The target was a bacterial YjdM C-terminal domain-containing protein.

Target sequence: MPRDANGSPLDSGDSVTITKDLKVKGVSSTIKRGTMVKNIRLNGNDDEIEAKLPKLGTIVIKTCFVKKA

Starting minibinder: SNDDFEEGDEYRLLIYYKLKSDKNYRQLATYTFRAVSESSKGSSESSMTASQARALGRATVARYRAKLGPDYEVDYSLYAYDDNDTAVLVNN

The predicted pose of the binder on its target:
Amino acid sequence: MPRDANGSPLDSGDSVTITKDLKVKGVSSTIKRGTMVKNIRLNGNDDEIEAKLPKLGTIVIKTCFVKKA
Amino acid sequence: SNDDFEEGDEYRLLIYYKLKSDKNYRQLATYTFRAVSESSKGSSESSMTASQARALGRATVARYRAKLGPDYEVDYSLYAYDDNDTAVLVNN
Repeated sequence: MPRDANGSPLDSGDSVTITKDLKVKGVSSTIKRGTMVKNIRLNGNDDEIEAKLPKLGTIVIKTCFVKKA
Repeated sequence: SNDDFEEGDEYRLLIYYKLKSDKNYRQLATYTFRAVSESSKGSSESSMTASQARALGRATVARYRAKLGPDYEVDYSLYAYDDNDTAVLVNN
């Protein structure tokens, strides 16, 4: 079961906030701390979630860098 | 240039499944590899071309669909990784 940075269980469809600035492969910009990411998807790896972000496509984010909204 | 892998970059092939009645996927298998060009085709799991990775994904999905049966969804995704905090889903 994937859990956010505070140990809260995560589920597909949840919203999360990003807890630190994150670099994205192939893009010079970052995902800023505090960004709300909606409708996450679990892919079966307990250490990560997937999310679609505007102009970035589908990004994999480590669960230790998110907090459940 | 977006249709193929960046040669030398790290990629992961994730095979995942769930019961059709369930909401959340579970991981069946993960393959980590370094991309090579079609002209320098890799011969091992540690290096693959884009066409080899996709063929492995399709074959593995087909095998698990047959093994698990019609109550399960099975699929694969490819991800481009590096030393950054994130990874990017690659189109199948």

All structures and effects described here were computed from models of the interface, not measured by experiment.

Round 1. For binding to the target, the binder substitution K23R was predicted to be neutral. The loop lysine had formed a salt bridge with target D11, whereas arginine hydrogen-bonded to the backbone of target S12. Binder D82 also lost its salt bridge with target K25. The starting design was kept.

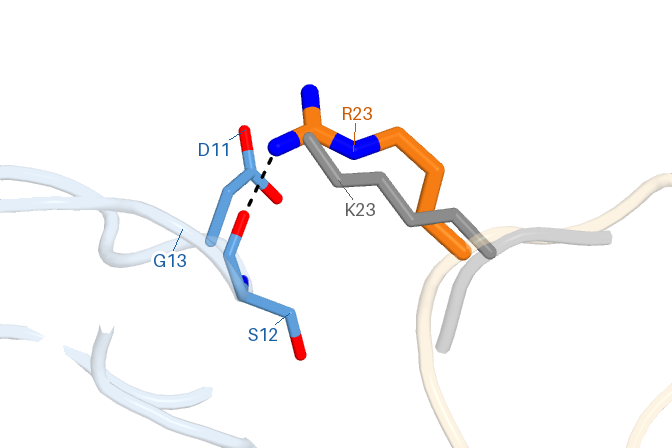
Binder K23R, with the old side chain in gray, the new one in orange, and target D11, S12 and G13 in blue. Only one of the repeated predictions is pictured each time, with dashes for its possible hydrogen bonds; the text goes by what most predictions agree on, which may be fewer bonds.

Round 2 brought R26N, which tended to leave predicted binding alone. Both the long, charged arginine and the shorter, neutral asparagine only grazed target N43 and G44 from the binder's second strand, so there was probably little to lose.

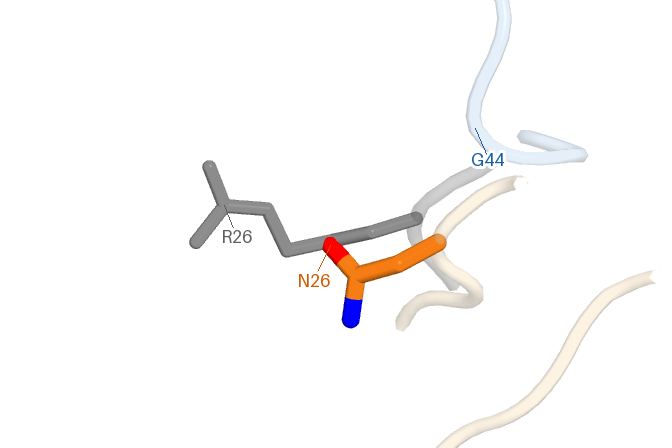
Binder R26N with target G44.

Round 3. The N84S variant was predicted to bind about the same. Serine kept this loop position against target K23 and added a hydrogen bond to the backbone of target K25. Nearby contacts were traded: binder T86, for example, moved its hydrogen bond from the backbone of target K23 to that of K25 and left target L22. Gains and losses may have cancelled, and N84 stayed.

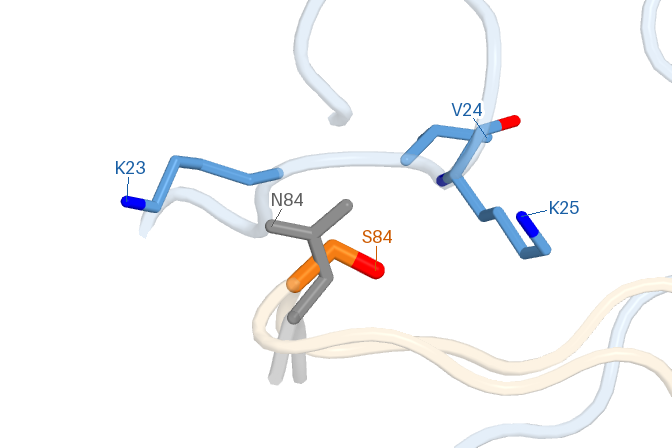
Binder N84S with target K23, V24 and K25.

Round 4. For modelled binding, Y16F was neutral. Tyrosine on the binder's first strand had rested against target R41 and hydrogen-bonded to it. Without the hydroxyl, the ring lost both contacts and merely brushed target N43, suggesting that they had contributed little. The substitution was not kept.

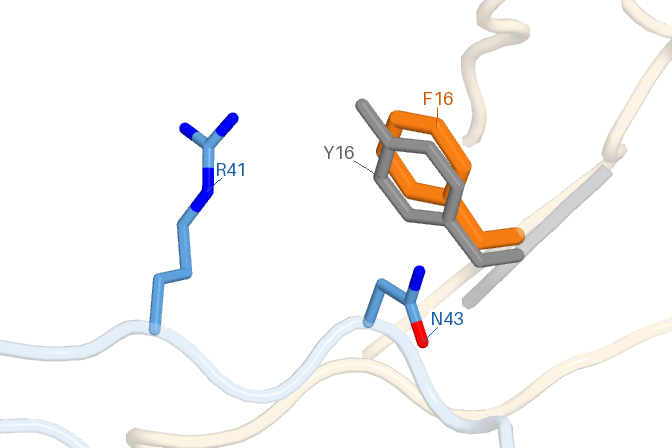
Binder Y16F with target R41 and N43.

Round 5 tested K23P, which tended to worsen predicted binding and was dropped. Lysine had paired with target D11, but the proline variant could not be placed reliably on the target, leaving no contacts to compare. Since arginine had given up the same salt bridge harmlessly, proline's constraint on the loop backbone was a plausible cause.

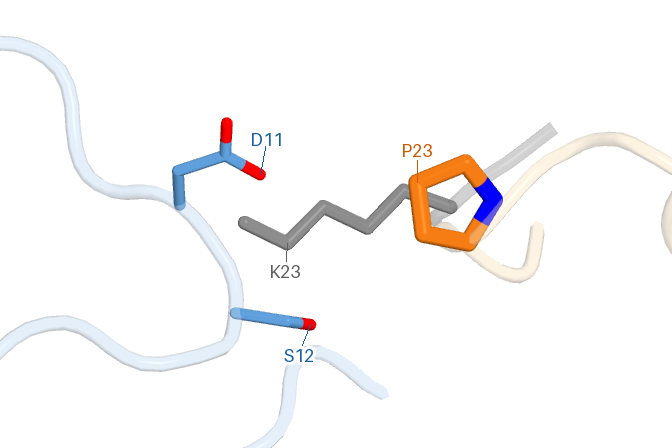
Binder K23P with target D11 and S12.

Round 6. The K23N variant was expected to bind about as well as the best design so far. Asparagine exchanged the salt bridge to target D11 for a glancing contact with target S12, so a positive charge seemed unnecessary here. With nothing gained, binder K23 remained.

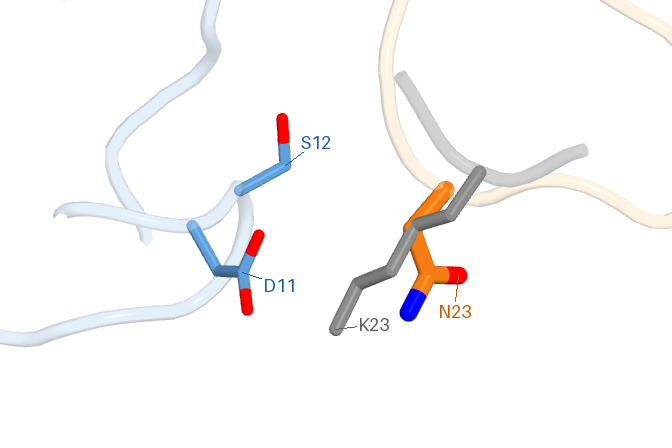
Binder K23N with target D11 and S12.

Round 7. The computed effect of R26K on binding was neutral. Lysine preserved the charge and, like arginine, stayed at the fringe of target N43 and G44.

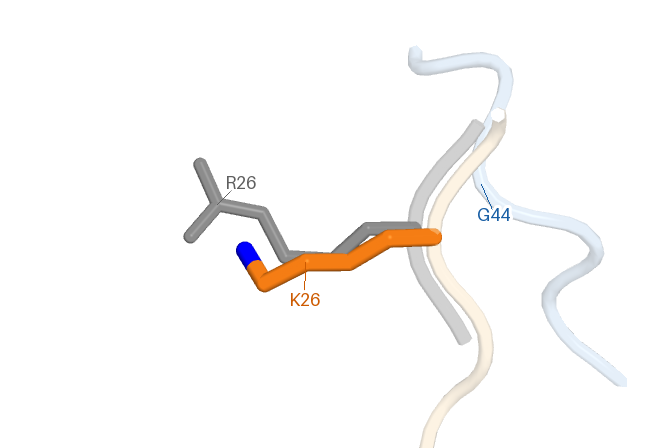
Binder R26K with target G44.

Round 8 introduced R26H, which left modelled binding much as it was. The ring also only skimmed target N43 and G44, while binder N84 came away from target K23. Binder position 26 appeared indifferent to the sizes and charges tried, and the starting design still stood.

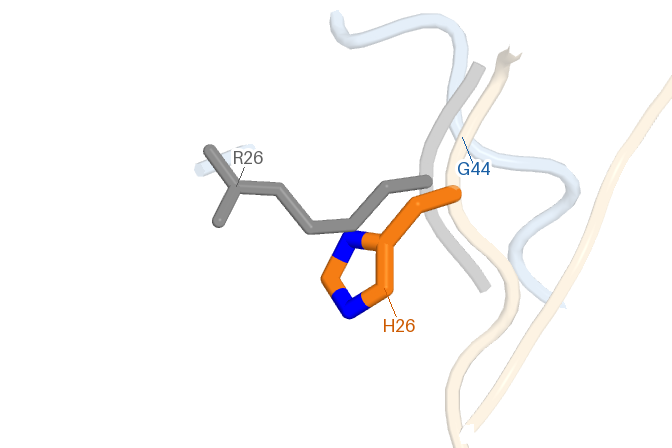
Binder R26H with target G44.

Round 9. The D9A variant bound about the same in the prediction. Alanine removed the first strand's salt bridge with target K25 and found no stable partner. Binder E6 paired with that lysine instead, which may have compensated. D9 was retained.

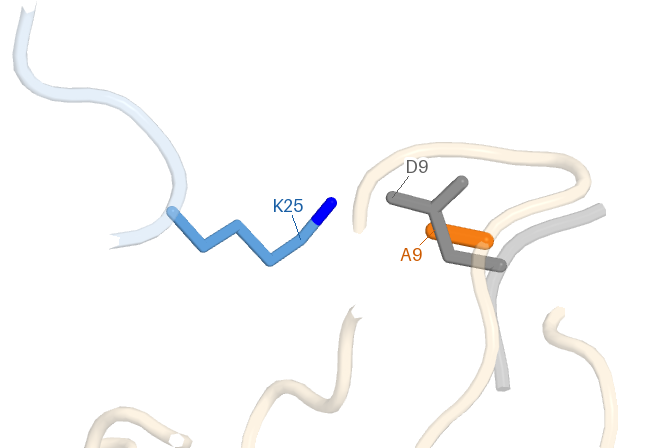
Binder D9A with target K25.

Round 10. For predicted binding, Y25L was neutral. Leucine lay against target R41 and N43 as tyrosine had, suggesting that this loop contact did not require an aromatic ring or a hydroxyl. It was not carried forward.

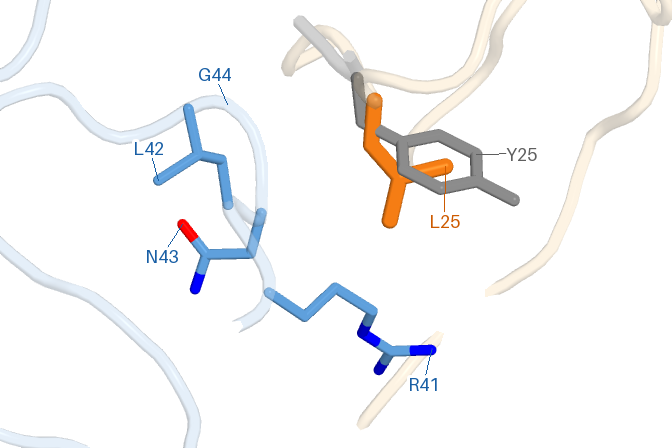
Binder Y25L with target R41, L42, N43 and G44.

Round 11 brought T86D, which greatly improved predicted binding. The loop threonine had touched target L22 and I59 and hydrogen-bonded to the backbone of target K23. Aspartate formed a salt bridge with target K20, nestled against target L22 and F65, and made a backbone-to-backbone hydrogen bond with target K62.

The binder also shifted on the target. Its Q27 and S77 gained hydrogen bonds to target N45 and E50, respectively, its Y79 switched from target E50 to E48, and its Y25 left target N43. A carboxylate probably suited this lysine-rich patch, though its direct effect could not be separated from the repositioning. The T86D variant became the best design so far.

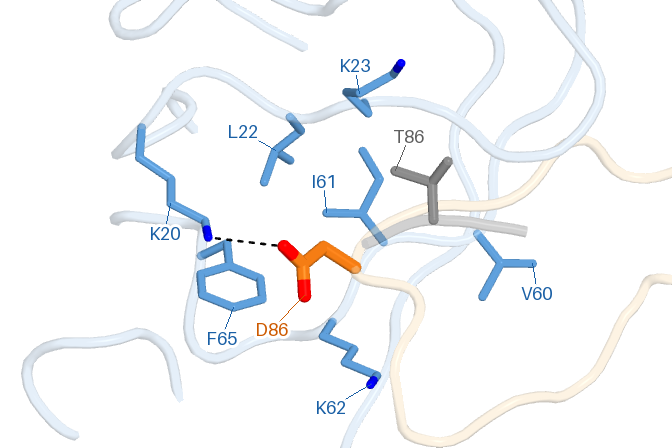
Binder T86D with target K20, L22, K23, K62 and F65.

Round 12. With L14A added, the design was predicted to bind about the same. Shortening this first-strand side chain removed its contact with target N43, and binder Q27 lost its hydrogen bond to target N45. Neither contact seemed essential, but L14 stayed.

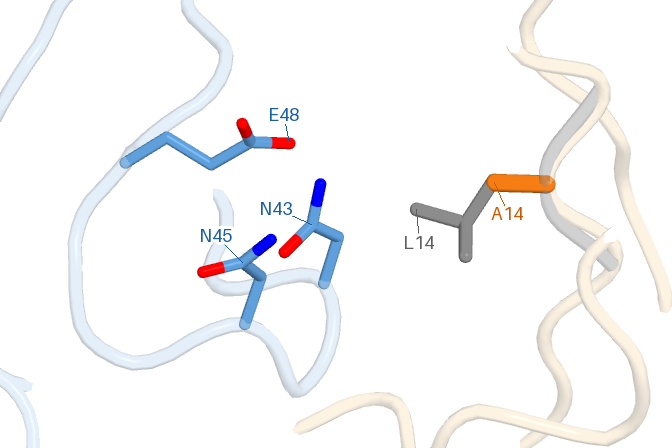
Binder L14A with target N43, N45 and E48.

Round 13. For modelled binding, D86I was detrimental. Isoleucine leaned on target K23 and K25, giving up the salt bridge to target K20, the packing with L22 and F65, and the backbone bond to K62. Binder D85 also lost its contacts with target K25 and K62. Gains elsewhere, including a salt bridge from binder D82 to target K25, did not make up the difference. An uncharged, branched side chain apparently anchored the loop less well, and D86 was kept.

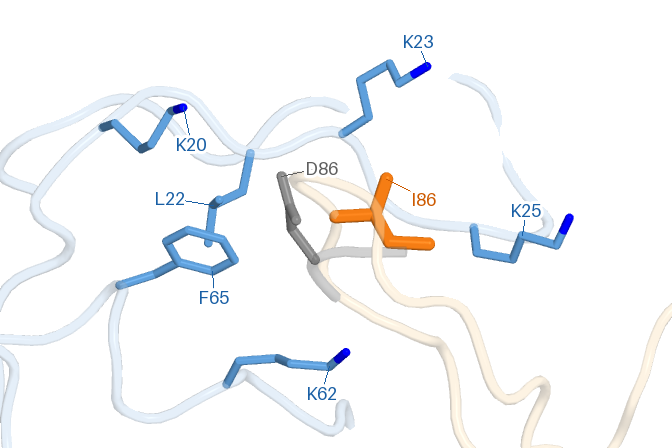
Binder D86I with target K20, L22, K23, K25, K62 and F65.

Round 14 tested Y79K, which tended to weaken predicted binding. Tyrosine on the binder's third strand had lain against target E48 and V60 and hydrogen-bonded to E48. Lysine still touched V60 and formed a salt bridge with E48, but binder R12 lost its own bridge to that glutamate. Binder L14 and V88 also came away from target N43 and V60, respectively, although binder N24 and Y25 gained contacts around target L42. The lysine may simply have displaced an existing charge pair while sacrificing the ring's broad surface. Y79 was retained.

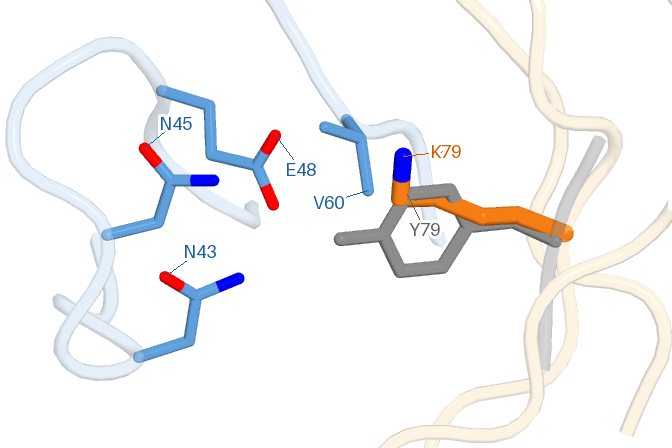
Binder Y79K with target N43, N45, E48 and V60.

Round 15. The D82Y variant was predicted to bind better. In the best design so far, this loop aspartate had scarcely reached target K62. Tyrosine packed against target K25, V60 and K62 and hydrogen-bonded to target E48. Its ring likely suited the valine and the hydrocarbon stems of the lysines, with the hydroxyl available to the glutamate. Binder Y79 and D86 also gained hydrogen bonds to target N43 and the target K23 backbone, respectively, while binder A87 left target L22. D82Y was carried forward alongside T86D.

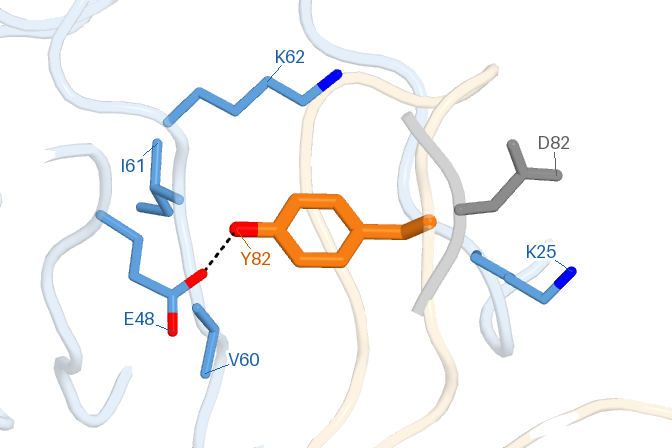
Binder D82Y with target K25, E48, V60, I61 and K62.

Round 16. For computed binding, D86E was neutral. The longer acid preserved the salt bridge with target K20, the packing with L22 and F65, and the backbone bond to K62. Binder residues 86 and 87 lost their backbone pairing with target K23, and target K25 traded contact with binder Y82 for a backbone hydrogen bond with binder Y81. Charge seemed to matter more than exact length, and D86 stayed.

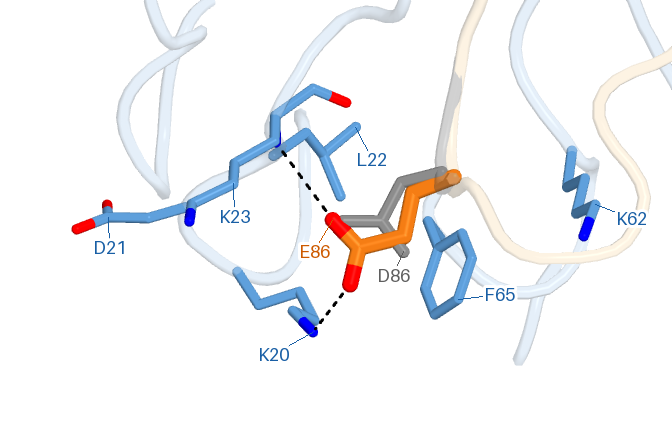
Binder D86E with target K20, L22, K23, K62 and F65.

The best design overall was T86D/D82Y. It was predicted to bind far better than the start, and its interface was modelled with confidence.

Final sequence: SNDDFEEGDEYRLLIYYKLKSDKNYRQLATYTFRAVSESSKGSSESSMTASQARALGRATVARYRAKLGPDYEVDYSLYAYYDNDDAVLVNN

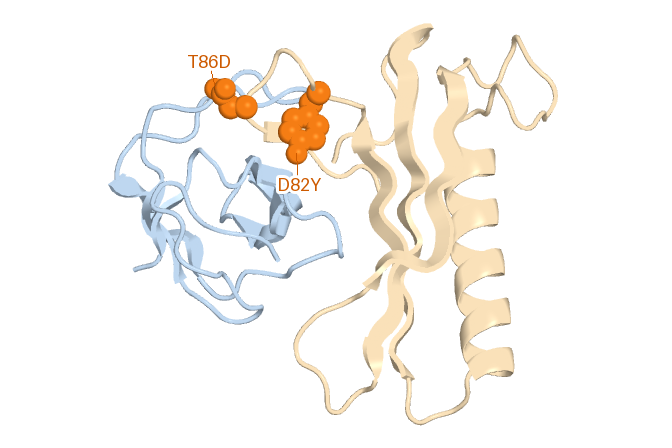
The whole final complex, with the target in pale blue, the binder in pale orange, and the substituted side chains Y82 and D86 as orange spheres.

The predictions favored a binder anchored by its third strand and the following loop. Binder position 86 did best with an acid, D or E, facing target K20 beside L22 and F65. Tyrosine was preferred to aspartate at binder position 82 and to lysine at 79, in both cases lying against target V60 and hydrogen-bonding to target E48. Binder residues 87 to 90 supplied backbone hydrogen bonds to target K23, K25, T58 and V60, though they were never substituted.

Binder positions 9, 14, 16, 25, 26 and 84 tolerated the single substitutions tried without benefit, as did 23 with arginine or asparagine. The predictions argued against proline at binder position 23, against isoleucine or threonine in place of the acid at 86, and against trading the ring at 79 for lysine, even with a salt bridge on offer.